Student: The target is a DUF2628 domain-containing protein from Mycobacteriales, with this sequence: MTDADAPAQLSPSWRQRFAFFDAYGLPSSSPQGRDAIRALPWRDRIRINSNFWAFVFFPFYFFVKGMWRKGLTWAAVAVALATVGVTLDLSDQIARAVGIGLAAAAMTTANYAYYLHVVKGSQSWNVLEGFGRRSAD

The starting minibinder is: DDEDEEFRFLTYASLRMLDRLEAFFTRKLEEAKRSGASPELIKAIEKILKAIRGAKAFYEKLL

Folding the sequences together gives this model.
């Protein structure tokens, strides 16, 4: 195996995230998940619920981790919102806030997205895959 | 610390992607100027290139 990011070489942080998702899914998806997340130290709660590198390296993080379809979706959303902002002549402050908001959304969704990608073999375009109860589409 | 290798890898990979985007939009800017595209389109591409260069500078400082 030629890829250093193979699942068998997961960092301790990713092993903890994956173990939680295997046992409970998303923390908010069940009472058991909510109880389990509350029982953890605050540092572990942050590690499971957020991905700081997905924020800092938005949207490139998804491409680097192999989630090309979700990465393209994030990029397309960012371009669409930027285009709307230019068309409406919105201020640079609003454009920055939108960018920060997108990066923050990626930060809170990337961990489970990567879990689905690696563990479940997901090739979904949906950057919010698994976060809704109505994912019949 | 123990995430330092991932951080460096993400930084270099992001810079590589930004280099490719810069090259692409530089070509698009030159094409737009040659074809007589609207001033609005030309300014939009120039803003995109400015943002790309700013992002590159940010990531380069992390190294």
């Amino acid at each position: 195996m030629t890829d250093a990011d193979a699942p068998a070489q997961l960092s301790p942080s990713w092993r903890q995230r994956f173990a939680f998702f295997d046992a409970y899914g998303l923390p908010s998806s069940s009472p058991q998940g909510r109880d389990a997340i509350r029982a953890l130290p605050w540092r572990d709660r942050i590690r499971i619920n957020s991905n700081f590198w997905a924020f800092v390296f938005f949207p490139f993080y998804f491409f680097v981790k192999g989630m090309w379809r979700k990465g393209l979706t994030w990029a397309a959303v960012a371009v669409a919102l930027a285009t709307v902002g230019v068309t409406l002549d919105l201020s640079d402050q609003i454009a920055r806030a939108v960018g920060i908001g997108l990066a923050a959304a990626a930060m809170t969704t990337a961990n489970y997205a990567y879990y689905l990608h690696v563990v479940k073999g997901s090739q979904s375009w949906n950057v919010l895959e698994g976060f809704g109860r109505r994912s019949a589409d | 610390d123990d995430e330092d290798e991932e951080f460096r890898f993400l930084t270099y990979a992001s810079l590589r992607m930004l280099d490719r985007l810069e090259a692409f939009f530089t070509r698009k800017l030159e094409e737009a100027k040659r074809s007589g595209a609207s001033p609005e389109l030309i300014k939009a591409i120039e803003k995109i290139l400015k943002a790309i260069r700013g992002a590159k500078a940010f990531y380069e400082k992390l190294l």

Tutor: All structures and binding changes here are computational predictions, not experimental observations.

Student: What does Glu3Val + Leu10Val do to the binder?

Tutor: Computed binding goes down, so the starting design remains the baseline. Both positions are in binder helix 1. Leu10 lies against the target's Trp53, Phe57, Tyr61 and Val64, while the shorter valine reaches only Phe57 and Val64. Val3 meets Trp53 more fully than Glu3 does, but the lost reach at position 10 probably outweighs that.

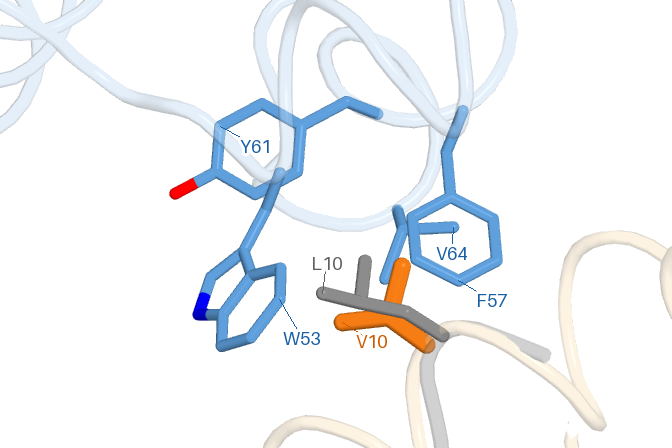
Leu10Val is shown with the old side chain gray, the new one orange, and target Trp53, Phe57, Tyr61 and Val64 blue. Here and below, any dashes link polar atoms that lie close in one sampled model; some don't hold up in repeat predictions, and the text doesn't count them.

Student: What about Phe7Trp + Thr11Ala, in the same helix?

Tutor: This variant is a better predicted binder and becomes the baseline. Trp7 keeps phenylalanine's partners, target Trp53 and Phe57, and Ala11 touches Phe57 as threonine does. A broader ring may help, or removing a polar hydroxyl beside an aromatic surface may, but the two effects cannot be separated.

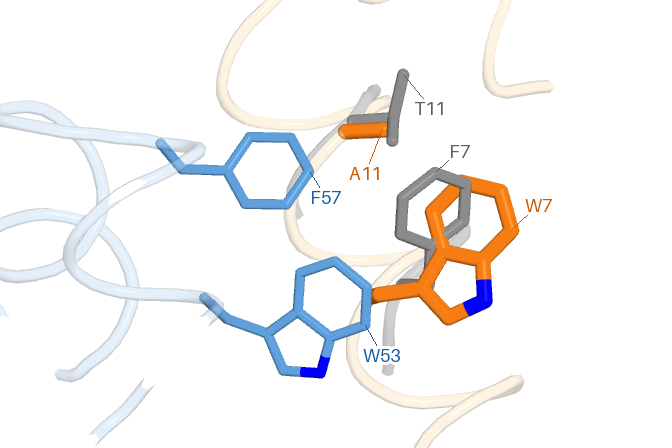
Phe7Trp and Thr11Ala appear beside target Trp53 and Phe57.

Student: And Trp7Val + Glu40Lys?

Tutor: Computed binding goes up, and both substitutions carry forward. Valine still contacts target Trp53 and Phe57, so position 7 needs no ring to reach them, and binder Glu3 gains a hydrogen bond to Trp53. In helix 2, Glu40 has no stable partner, whereas Lys40 rests against target Val86, plausibly through its long hydrocarbon stem. Either site could supply the gain.

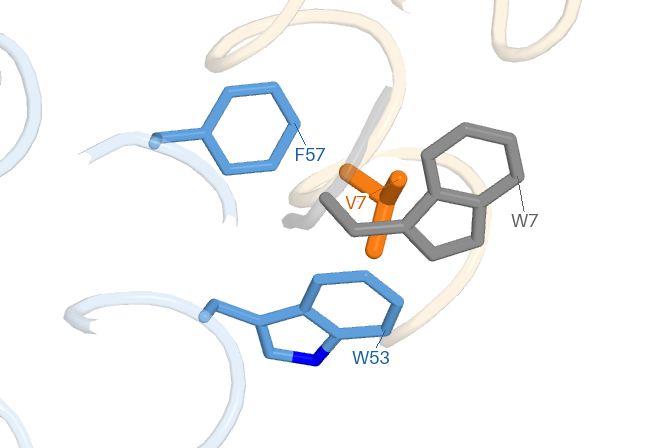
Trp7Val is drawn with target Trp53 and Phe57.

Student: How does Met17Val + Lys40Leu fare?

Tutor: It is a far poorer predicted binder, and the baseline stays. Met17, in helix 1, spans target Phe60 and Phe63, but valine reaches only Phe60. Leu40 merely grazes target Val86. Binder Ala13 also loses target Val64, and binder Leu21 loses Phe60. Methionine's flexible length may help seat the helix, although the change at position 40 could share the blame.

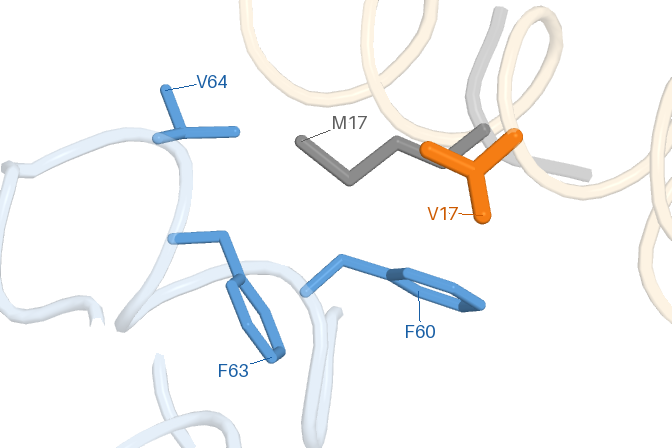
Met17Val is shown with target Phe60, Phe63 and Val64.

Student: What happens with Val7Ala + Leu10Ala?

Tutor: Computed binding goes down, so neither is kept. Binder position 7 retains target Trp53 but loses Phe57. Position 10 retains Phe57 but loses Trp53, Tyr61 and Val64. New contacts from binder Asp2, Glu3 and Glu6 apparently cannot compensate for leaving this hydrophobic patch less covered.

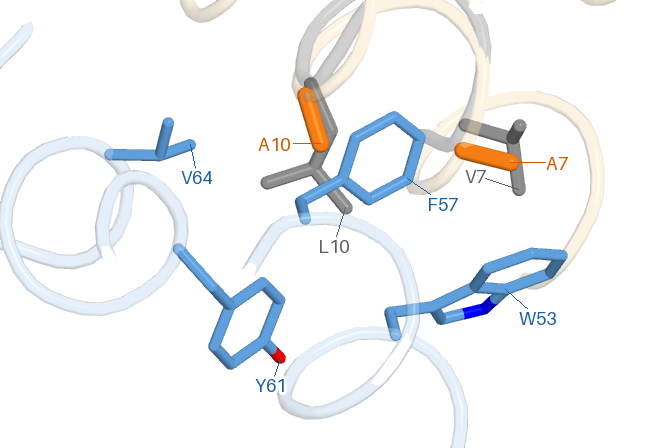
Val7Ala and Leu10Ala appear with target Trp53, Phe57, Tyr61 and Val64.

Student: What about Lys50Ala + Phe58Leu, in helix 2?

Tutor: That gives a better predicted binder and a new baseline. Contacts at these positions don't explain it: residue 50 has no lasting target contact in either form, and residue 58 only brushes target Val56 in both. Elsewhere, binder Lys40 gains a salt bridge with target Asp89, so the helix may settle a little differently.

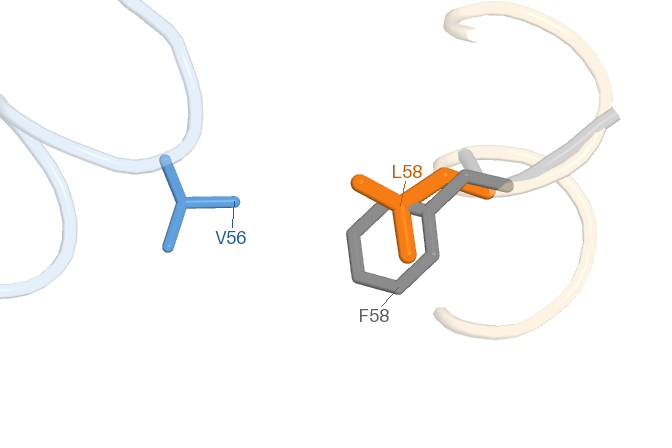
Phe58Leu is drawn beside target Val56.

Student: And Glu31Ala + Ala57Val?

Tutor: Computed binding is about the same, and the baseline stands. Neither position 31 in helix 1 nor position 57 in helix 2 steadily touches the target, before or after, which fits the lack of effect.

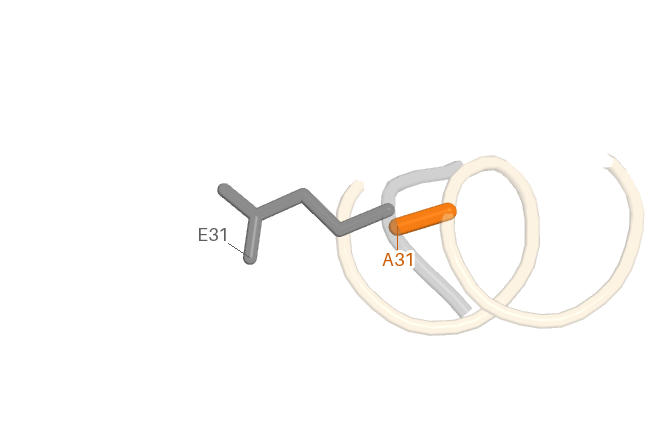
Glu31Ala is shown with no target residue near enough to draw.

Student: What comes of Asp2Tyr + Leu62Phe?

Tutor: It is a comparable predicted binder and is not adopted. Position 2, at the start of helix 1, has no stable partner either way. At the end of helix 2, Leu62 touches target Phe57, and phenylalanine extends that to Trp53 and Val56. Touching more of the target does not necessarily improve the prediction.

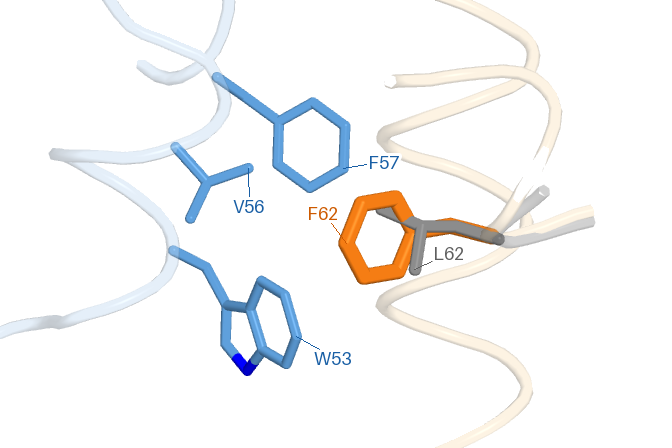
Leu62Phe appears with target Trp53, Val56 and Phe57.

Student: How about Phe9Glu + Ile48Ala?

Tutor: Computed binding holds roughly level, so the baseline is unchanged. In helix 1, Phe9 leans on target Val64, and glutamate gives that up. Position 48, in helix 2, has no steady partner in either form. Meanwhile, binder Lys40 picks up target Thr87 and binder Ala44 picks up Val86. The Phe9 contact may be dispensable, or these gains may offset its loss.

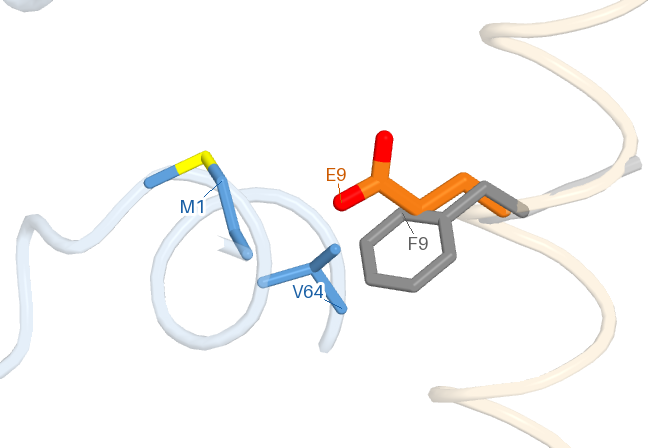
Phe9Glu is shown with target Met1 and Val64.

Student: What does Leu10Tyr + Leu21Met do?

Tutor: The variant is a poorer predicted binder and is set aside. In this baseline, Leu10 contacts target Phe57, Tyr61 and Val64. Tyrosine keeps those, adds Trp53 and Lys65, and hydrogen-bonds to that lysine. Farther along helix 1, residue 21 meets target Phe60 either way. The contacts don't account for the decline, though a rigid ring might fit less comfortably than leucine.

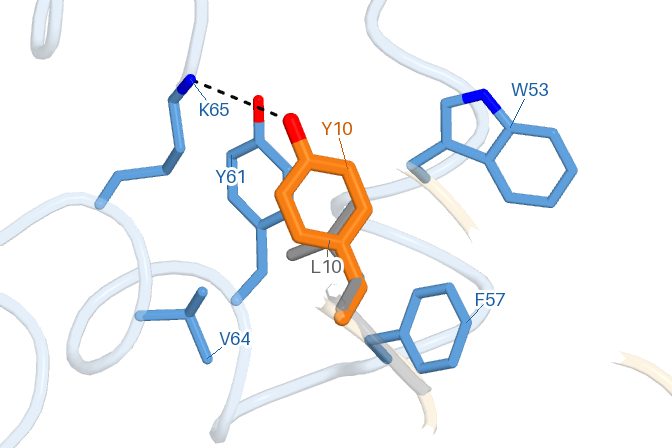
Leu10Tyr is drawn among target Trp53, Phe57, Tyr61, Val64 and Lys65.

Student: And Asp2Tyr + Ala23Val?

Tutor: There is little change in computed binding, and neither carries forward. Tyr2 now rests on target Ser11, where Asp2 has no steady contact, while position 23, also in helix 1, stays out of the interface. Tyr2 lacks that contact in the earlier variant, so it is probably marginal.

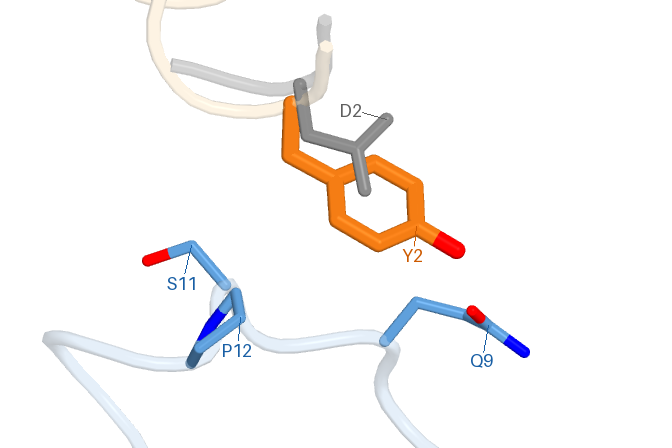
Asp2Tyr appears with target Gln9, Ser11 and Pro12.

Student: What about Glu6Lys + Leu62Val?

Tutor: Computed binding goes down sharply, so the baseline stays. Glu6, in helix 1, forms a salt bridge with target Lys65. Lysine finds no stable partner, and its positive charge may be repelled there. Val62 loses leucine's contact with target Phe57. Binder Ala13 also leaves Val64, although Ala44 gains Val86. Lost charge pairing and lost hydrophobic contact could both contribute.

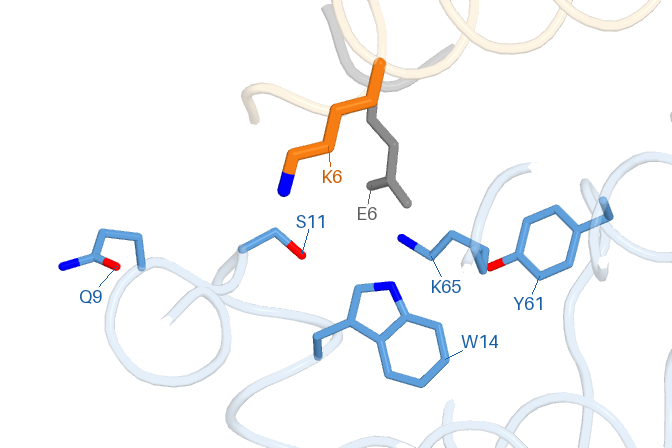
Glu6Lys is shown with target Gln9, Ser11, Trp14, Tyr61 and Lys65.

Student: How does Leu10Tyr + Leu62Asp compare with the baseline?

Tutor: It is a much poorer predicted binder and is dropped. Tyr10 again adds target Trp53 and Lys65, but Asp62 hardly reaches Phe57. Binder Ala13 loses Val64, and binder Lys40 loses both its nonpolar contact with Val86 and its hydrogen bond to that residue's backbone. The decline exceeds that of Leu10Tyr + Leu21Met, suggesting that a short, charged side chain is a poor replacement for leucine beside Phe57.

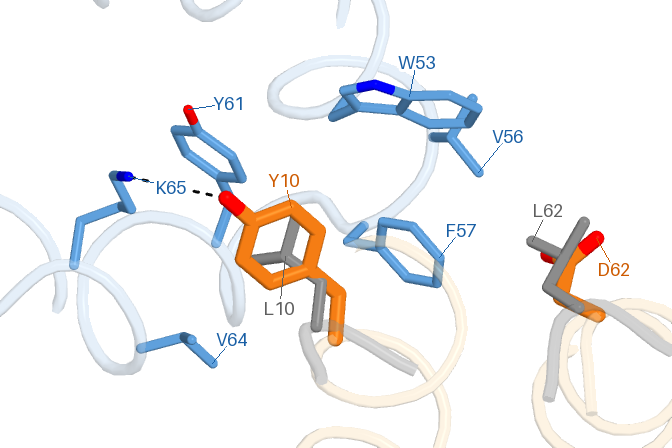
Leu10Tyr and Leu62Asp appear with target Trp53, Val56, Phe57, Tyr61, Val64 and Lys65.

Student: What happens with Glu6Tyr + Val7Lys?

Tutor: Computed binding goes far down, and neither is kept. Tyr6 touches target Trp53 and hydrogen-bonds to Lys65, but being neutral, it cannot preserve the salt bridge. Lys7 keeps Trp53 and loses Phe57, bringing a charge to a hydrophobic patch. Binder Leu10 gains Trp53, yet Lys40 loses target Val86 and Asp89, so the disturbance seems to extend to helix 2.

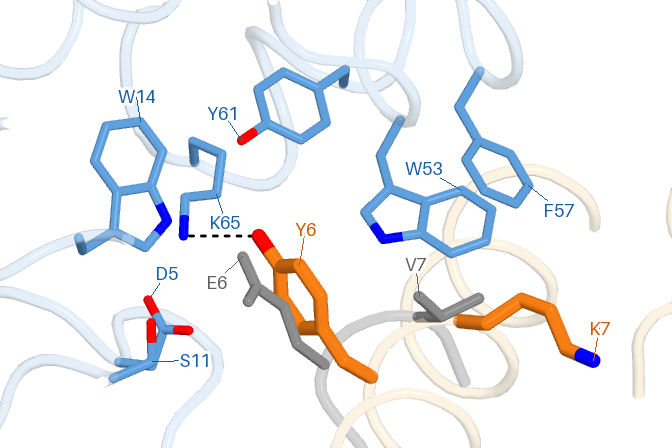
Glu6Tyr and Val7Lys are drawn with target residues including Trp53, Phe57, Tyr61 and Lys65.

Student: And Glu3Gln + Lys47Leu?

Tutor: This is a far poorer predicted binder, leaving the baseline in place. Glu3 has no steady contact in this baseline, and glutamine only skims target Trp53. In helix 2, Lys47 forms a salt bridge with target Asp92, whereas leucine finds no partner. Binder Lys40 also lets go of Val86. The lost bridge is the likelier cause, though no variant isolates it.

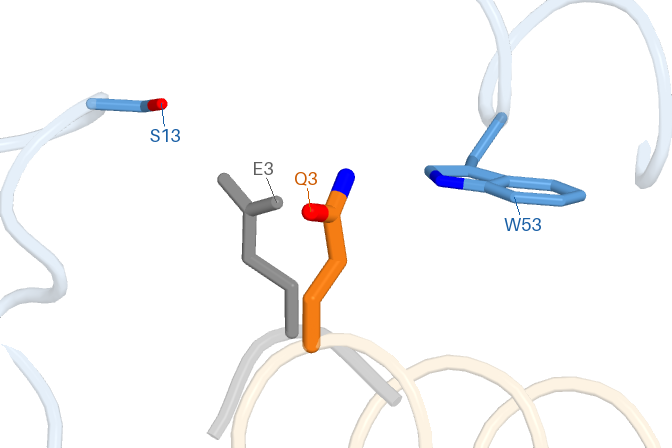
Glu3Gln is shown beside target Ser13 and Trp53.

Student: What does Glu6Ile + Leu58Ala give?

Tutor: Computed binding goes down steeply, and the variant is not kept. The binder cannot be placed reliably on the target, so its new contacts are unknown. In the baseline, Glu6 pairs with target Lys65 and Leu58 lightly touches Val56. Isoleucine cannot form that salt bridge, which would fit the other declines involving position 6, but each includes a second substitution.

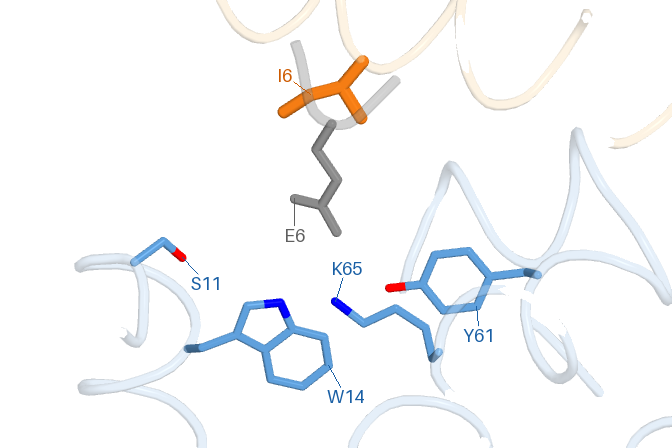
Glu6Ile appears with target Ser11, Trp14, Tyr61 and Lys65.

Student: Which design is best overall?

Tutor: It is the baseline carrying Phe7Val + Thr11Ala + Glu40Lys + Lys50Ala + Phe58Leu relative to the start. It is a far better predicted binder than the starting design, and its interface is modelled with confidence.

Its sequence is: DDEDEEVRFLAYASLRMLDRLEAFFTRKLEEAKRSGASPKLIKAIEKILAAIRGAKALYEKLL

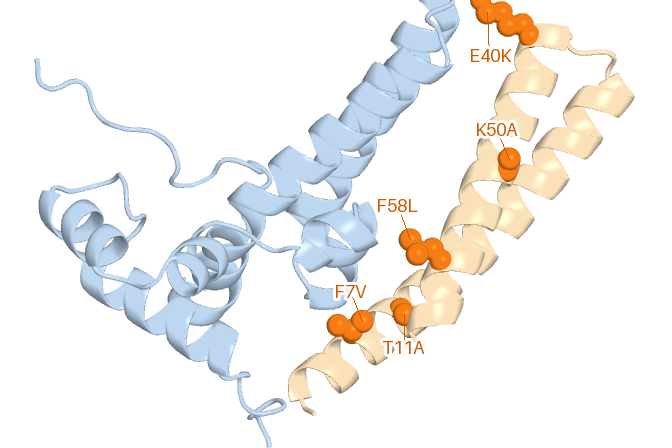
The whole final complex shows the target in pale blue and the binder in pale orange, with side chains that differ from the start as orange spheres.

Student: So what does this target want from a binder?

Tutor: The predictions favor a fitted, largely nonpolar face on helix 1. Binder Val7, Leu10 and Ala11 cover the patch formed by target Trp53, Phe57, Tyr61 and Val64, with Ala13 and the apparently replaceable Phe9 also at Val64. A long, flexible Met17 spans target Phe60 and Phe63, while Ser14, Leu18 and Leu21 gather around Phe60. From helix 2, Tyr59 hydrogen-bonds to the backbone of target Val56 and lies against Val56, Phe57 and Phe60, though no variant tests it. Position 62 appears to need a sizeable hydrophobic side chain, leucine or phenylalanine, at Phe57.

They also favor complementary charges around that core: binder Glu6 with target Lys65, Lys40 with Asp89, and Lys47 with Asp92. They disfavor variants that remove those charges, shorten Leu10 or Met17, put tyrosine at 10, or place a charge at 7 or 62. Because the substitutions come in pairs, each preference for a single position remains an inference.